Editing an antibody Fv against a BLUF domain protein

The target is a BLUF domain-containing protein from Erythrobacteraceae.

Target sequence: MSLSRVLYESVAAGETPARDTFDIIEVSERKNAARVVTGFLLNDGNRYLQYLEGAPIVVEALMGTIRADERHHSLTVLARESSSDRLFPDWSMKPLISFDGPPAIDELSALLSGRQDDFGLVERARAFLARG

Starting Fv, with VH and VL each numbered sequentially: VH: DVQLQESGPSLVKPSQTLSLTCSVTGDSITDGIWSWIRKFPGNRLEYMGYVWYNGKTYYNPSLKSRISITRDTSKNQYYLDLNSVTTEDTATYYCANLGRGYWGQGTLVTVSA VL: DIVLTQSPATLSVTPGNSVSLSCRASQSVAKLLHWYQQKSHESPRLLIKYASELESGIPSRFSGSGSGTDFTLSINSVETEDFGMYFCQQVYDNPLTFGGGTKLEIK

Predicted complex (target, then binder):
């Protein structure tokens, strides 16, 4: 067991969630590359859904930083597990914006093409968007 | 202000089980990676293993058949059991959460007849 | 297991001088390498995380560098409270491993 997978949702705290999303992606991509963390960040206008995968100690430390970030609140971990394989090996943090961009579900499905989505990310993202 | 405190016997006889408790205050053990680490005489550190959410565990292969790490979330405690100890298990034992930067004070356990 | 080799084993220094401590990994650990200080009768204290990120509350005379297999901890103008043991640790893969340590002592 060499990887931890975590999926969480949260509520954006600022007046400009789209701008905050862009700022979060820019910082996350730099730091996640240094920490060998991969995943995606989805914003639906006023909420976030984030998936992270990486070394367990590193992901736990990152979750602590994320929980303390004042740009969101009401963080709820939806799922976590151990894995030996990455679902997003090429992405330090993939942006998915349902409000302002291509359909997030189709993009997520395309990114996972050729991989077994054994964590159920597409279904979980669809459920997340359906609640909003 | 998170604190981790080891407790248990300071002397254990060979072939017995070494059992330690880590009491955690200021944070919940229901989430996170809660580890045991030991330091031998001569300053060599060894990562022993951890317990994680839902009671999942990882054990260093060097200890695989002898080690058990468990938790009690209602007491906010987690435990180390090391079976069939020898004098080579004499060490200072630490509980730790490395991802959050927490270490206990350490407790010296001597294995001696 | 990923082996971390620290050198030198002991480093004697006059306070005020600067030193560098080496940690070499048996395979790449990217930047997933931490540095700890441990003084007698204390638990380890995190100094540097992810090769170069200074932990909150740690004096700026400490710095770290490196990536892959070769890492350095530098202490600019060593102070008397800096004497003790220094360990590197990789958090790249299980089992997590520590270096054998460098003892920093007064010359």

All structures and effects described here are computational predictions, not measurements.

Q: VL Y50, in CDR-L2, rests against the target's R35 and V58. What does VL Y50W do?

A: This design is expected to be a weaker binder than the start. Tryptophan keeps both contacts and reaches target A61, but VL L32 loses target V36. The larger ring may unsettle its neighbor.

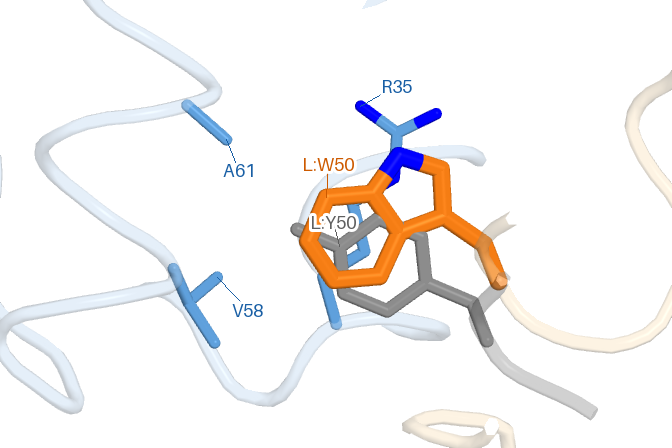
VL Y50W with target R35, V58 and A61, showing the old side chain in gray, the new one in orange and target residues in blue. Dashes in these pictures mark polar contacts in a single prediction; the text goes by what most predictions agree on, which may be fewer bonds.

Q: VL D93, in CDR-L3, only grazes target S2. What follows from VL D93G?

A: The predicted effect is strongly negative. Glycine makes no steady contact, VH N97 loses its hydrogen bond to target E60, and VH D31 sits near that same acid. So faint an original contact hardly explains the drop; perhaps glycine loosens the loop.

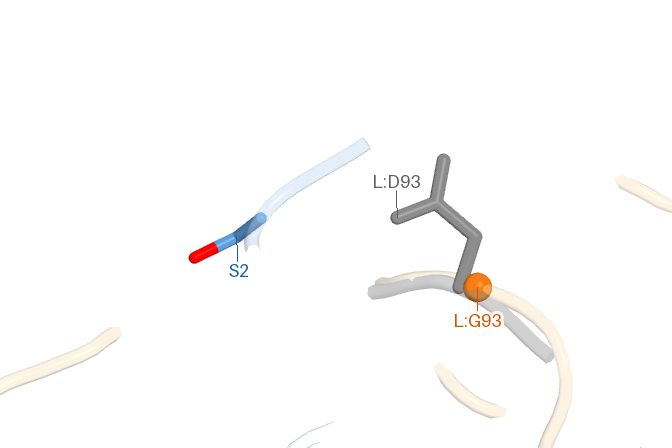
VL D93G with target S2.

Q: VH G99, in CDR-H3, lies lightly against target I57, E60 and A61. How does VH G99A fare?

A: It is expected to be a stronger binder and becomes the running best. Alanine packs against E60 and A61, its methyl group probably filling a gap beside the target helix. That seems to outweigh some costs: VH N97 and the VH I33 backbone lose their hydrogen bonds to E60, and VH D31 comes close to its like charge.

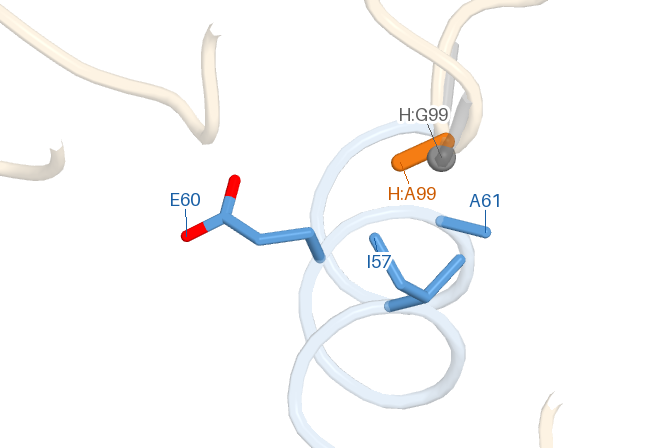
VH G99A with target I57, E60 and A61.

Q: With VH A99 in place, VH Y53 in CDR-H2 packs against target R80 and hydrogen-bonds to its backbone. VL L32, in CDR-L1, contacts target R35, V36 and V58. What about VH Y53G with VL L32D?

A: A much weaker binder is expected, and no reliable binding arrangement emerges. Removing a ring and placing a charge beside two valines could each be costly, but their effects cannot be separated.

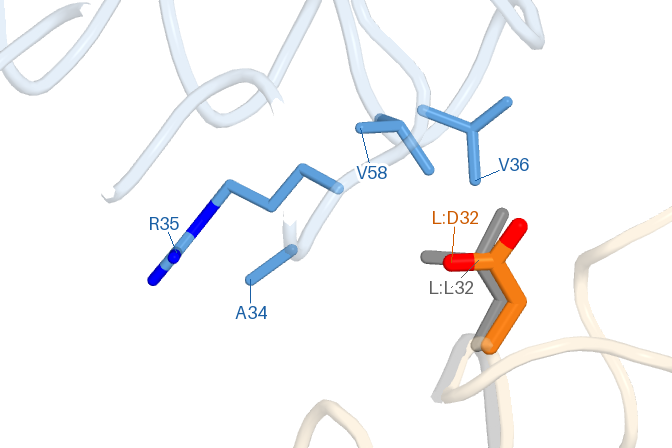
VL L32D, superimposed on the earlier design's pose, with target A34, R35, V36 and V58.

Q: VL L32 and Y50 both touch target R35 and V58, and L32 also touches V36. What happens with VL L32I/Y50R?

A: The predicted effect is large and negative, with the Fv's placement left uncertain. Arginine may be repelled by R35, and isoleucine, branching nearer the backbone, may fit less well than leucine. Either could be responsible.

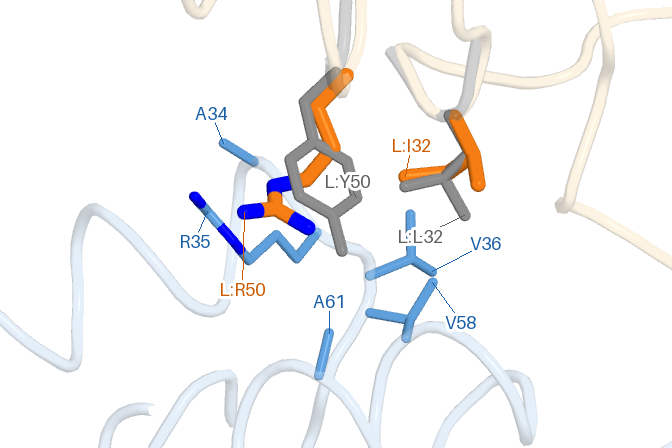
VL L32I/Y50R, overlaid on the earlier design's pose, with target A34, R35, V36, V58 and A61.

Q: VL K31, in CDR-L1, brushes target A34. What does VL K31A change?

A: The predicted effect is neutral, and the running best keeps its lysine. Alanine brushes A34 too, suggesting that the long, charged side chain contributes little.

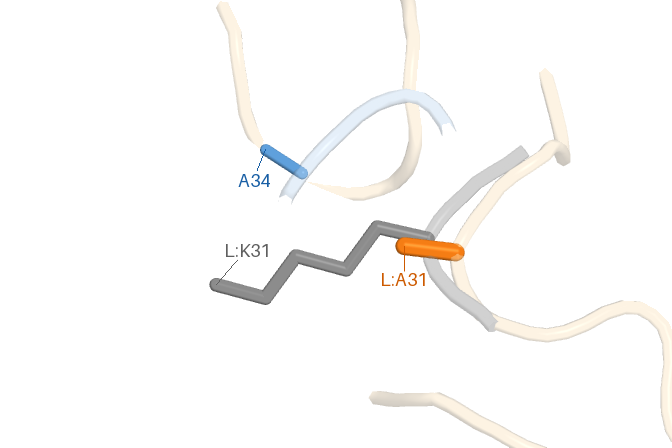
VL K31A with target A34.

Q: VH D31, in CDR-H1, forms salt bridges with target R67 and R80 while lying near E60. VL Y50 leans on target R35 and V58. How does VH D31Y with VL Y50S turn out?

A: This design is expected to be a far weaker binder, and it finds no dependable position on the target. It gives up both the charge that pairs with the arginines and a packing ring, and either loss might account for the result.

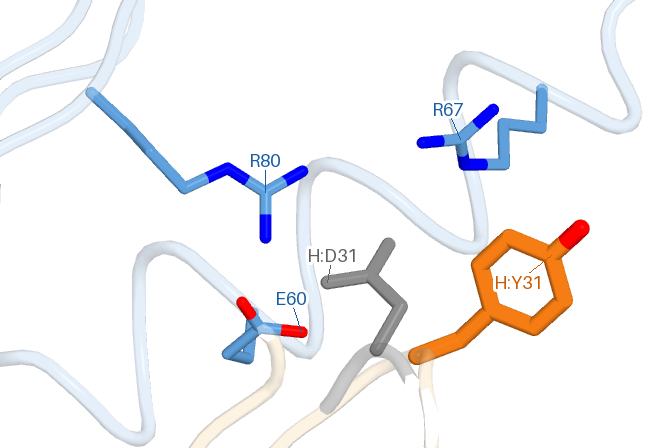
VH D31Y, placed on the earlier design's pose, with target E60, R67 and R80.

Q: VH I29, in CDR-H1, has no steady target contact, and VL N94, in CDR-L3, just skims target S2. What comes of VH I29V with VL N94L?

A: The predicted effect is positive, and both edits join VH A99 in the running best. Leucine packs against S2, VH W52 gains contact with target R80, and VH V29 stays off the target. The leucine's added surface is a plausible cause, though an indirect effect of the valine cannot be excluded.

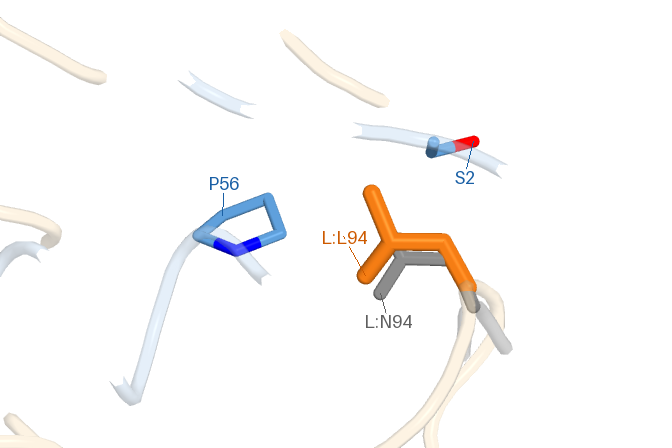
VL N94L with target S2 and P56.

Q: VL L32 spans target R35, V36 and V58, and VL L94 now rests on target S2. What is the effect of VL L32T/L94I?

A: We expect a weaker binder. Threonine retains only R35, and isoleucine scarcely reaches S2. VH D31 loses its bridge to target R67, and VH W52 exchanges target R80 and E81 for P56. VH A99 picks up target I57 and VL K31 settles on A34, apparently without compensating. The leucines' reach may help hold the whole Fv in position.

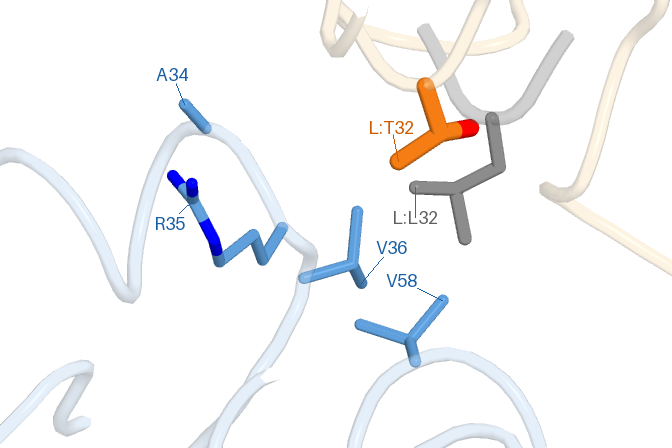
VL L32T with target A34, R35, V36 and V58.

Q: VH G32, in CDR-H1, is in faint contact with target E60, and VL L96, in CDR-L3, packs against target I57. Where does VH G32D with VL L96Q lead?

A: The predicted effect is sharply negative. The aspartate sits near E60, acid against acid, and glutamine barely reaches I57. VH R100 loses its salt bridge to E60, although VH W52 gains a hydrogen bond there. Repulsion and lost hydrophobic packing could both contribute.

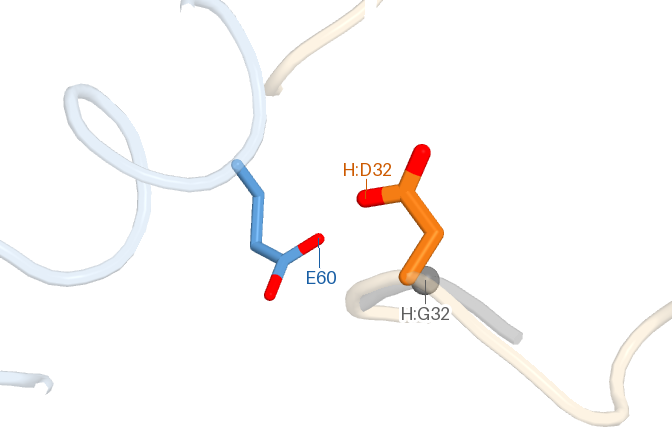
VH G32D with target E60.

Q: VH D31 pairs with target R67 and R80 but is also close to the acidic E60. What does reversing its charge with VH D31R do?

A: It is expected to make a much weaker binder. Arginine finds no steady contact, so both bridges disappear. Target E60 again loses its bridge with VH R100 and gains a hydrogen bond with VH W52. This single edit suggests that pairing with the arginines matters more than relieving repulsion from E60.

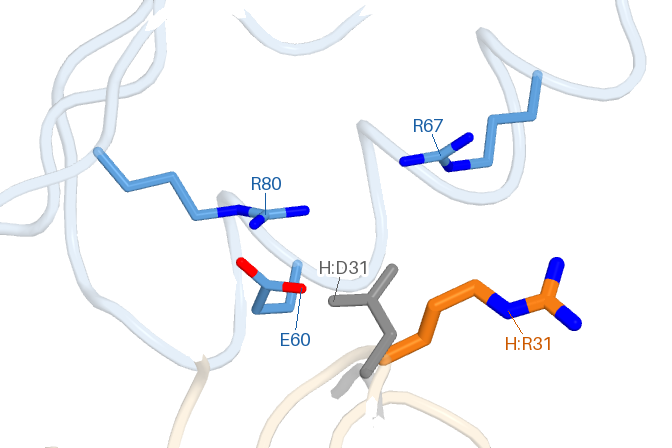
VH D31R with target E60, R67 and R80.

Q: VL L32 covers target R35, V36 and V58, while VL Y92, in CDR-L3, lies against target M1. How does VL L32S/Y92V compare with the running best?

A: A far weaker binder is expected, even though new contacts form. Serine hydrogen-bonds to the backbone of target A34, and the valine touches V36 instead of M1. VL K31 packs and forms a backbone hydrogen bond with A34, and VL V91 reaches target V58. However, VH D31 loses target R67, and VH W52 loses R80 and E81. The same losses appeared in the design containing VL L32T, hinting that a small residue here lets the Fv shift, though neither edit is tested alone.

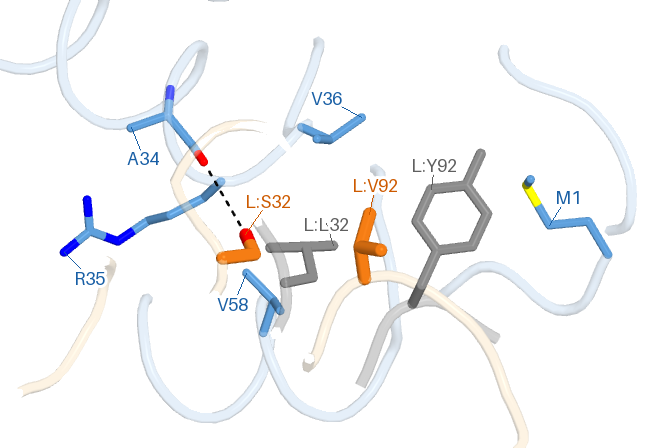
VL L32S/Y92V with target M1, A34, R35, V36 and V58.

Q: VH Y53 both packs against target R80 and hydrogen-bonds to its backbone. What happens when VH Y53F removes the hydroxyl?

A: The predicted effect is negligible, and the running best retains tyrosine. Phenylalanine preserves the packing without the hydrogen bond, so the ring probably supplies most of this position's value.

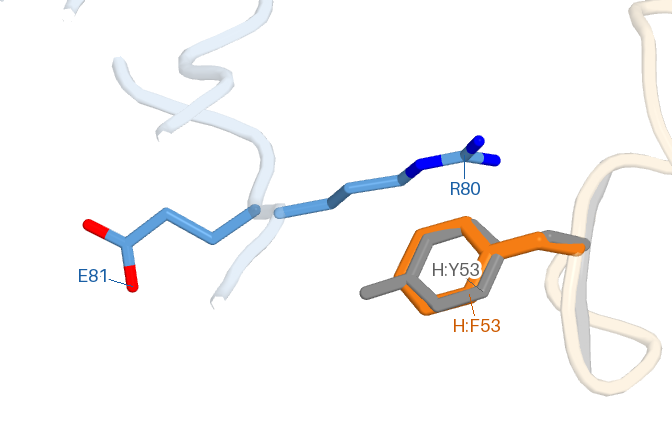
VH Y53F with target R80 and E81.

Q: VL K31 still makes only glancing contact with target A34. What does VL K31V bring?

A: It is expected to bind about as well as the running best and is not carried forward. Valine packs against A34, while VL Y50 loses target V58. Since lysine, alanine and valine fare alike, this position appears tolerant.

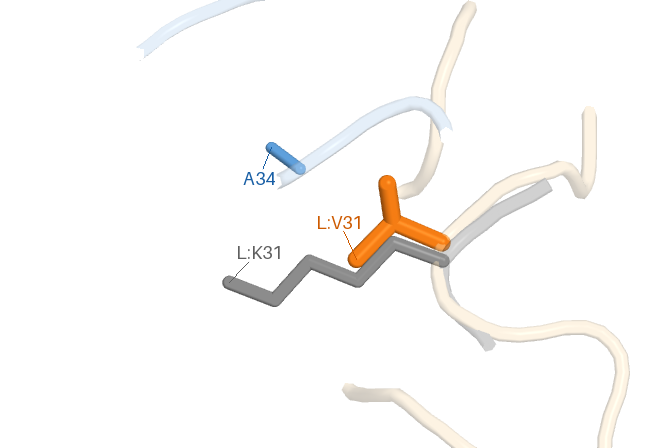
VL K31V with target A34.

Q: VH Y50, in CDR-H2, grazes target P56, and VH L98, in CDR-H3, packs against target I57. What results from VH Y50F/L98P?

A: The predicted effect is negative. Neither new residue holds a steady contact, and VH W52 loses target R80. VH A99 does reach I57, and VH Y53 adds a hydrogen bond to the backbone of target E81. Losing leucine's packing is a likely cost, and proline may reshape the loop, but the phenylalanine could also play a part.

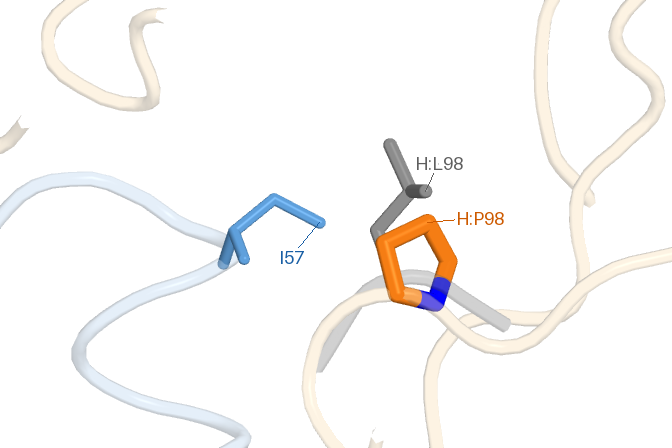
VH L98P with target I57.

The best design overall carries VH I29V/G99A and VL N94L. It is expected to be a much stronger binder than the start, and its interface is modelled with confidence.

Final sequence: VH: DVQLQESGPSLVKPSQTLSLTCSVTGDSVTDGIWSWIRKFPGNRLEYMGYVWYNGKTYYNPSLKSRISITRDTSKNQYYLDLNSVTTEDTATYYCANLARGYWGQGTLVTVSA VL: DIVLTQSPATLSVTPGNSVSLSCRASQSVAKLLHWYQQKSHESPRLLIKYASELESGIPSRFSGSGSGTDFTLSINSVETEDFGMYFCQQVYDLPLTFGGGTKLEIK

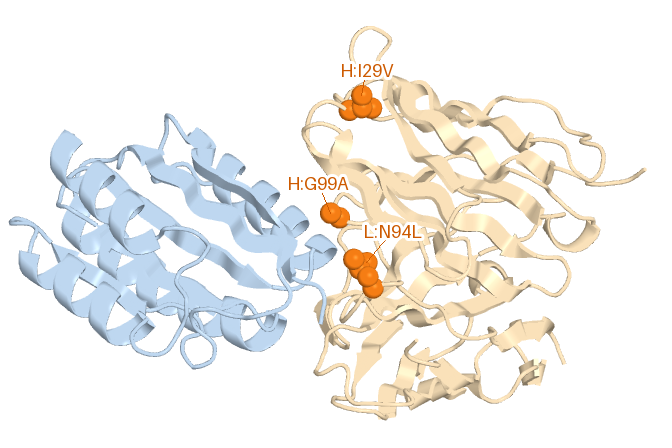
The final complex, with the target in pale blue, the binder in pale orange and side chains that differ from the start as orange spheres.

For this target, the predictions favor hydrophobic cover for the helix that carries P56 to A61. VH I33 and L98 and VL V91 and L96 gather around target I57, while an alanine at VH 99 fits against E60 and A61. Leucine at VL 32 and tyrosine at VL 50 suit the target's R35 and V58 patch, and every design that replaces either is predicted to be weaker, though most include another edit.

They also favor complementary charges: an acid at VH 31 for target R67 and R80, with VH R100 meeting E60 and VL E53 meeting R35. Aromatic rings at VH 52 and 53 lie against the target's strands around R80, and the hydroxyl at 53 seems optional. At the target's N terminus, VL Y92 and D93 contact M1, D93 now hydrogen-bonds to the S2 backbone, and L94 packs against S2. VL 31 allows some freedom.

The predictions argue against arginine at VH 31, glycine at VL 93 and tryptophan at VL 50. Less certainly, since the evidence comes from paired edits, they discourage another acid beside target E60, a positive charge facing R35, and polar residues or proline in place of the leucines that cover I57 and V58.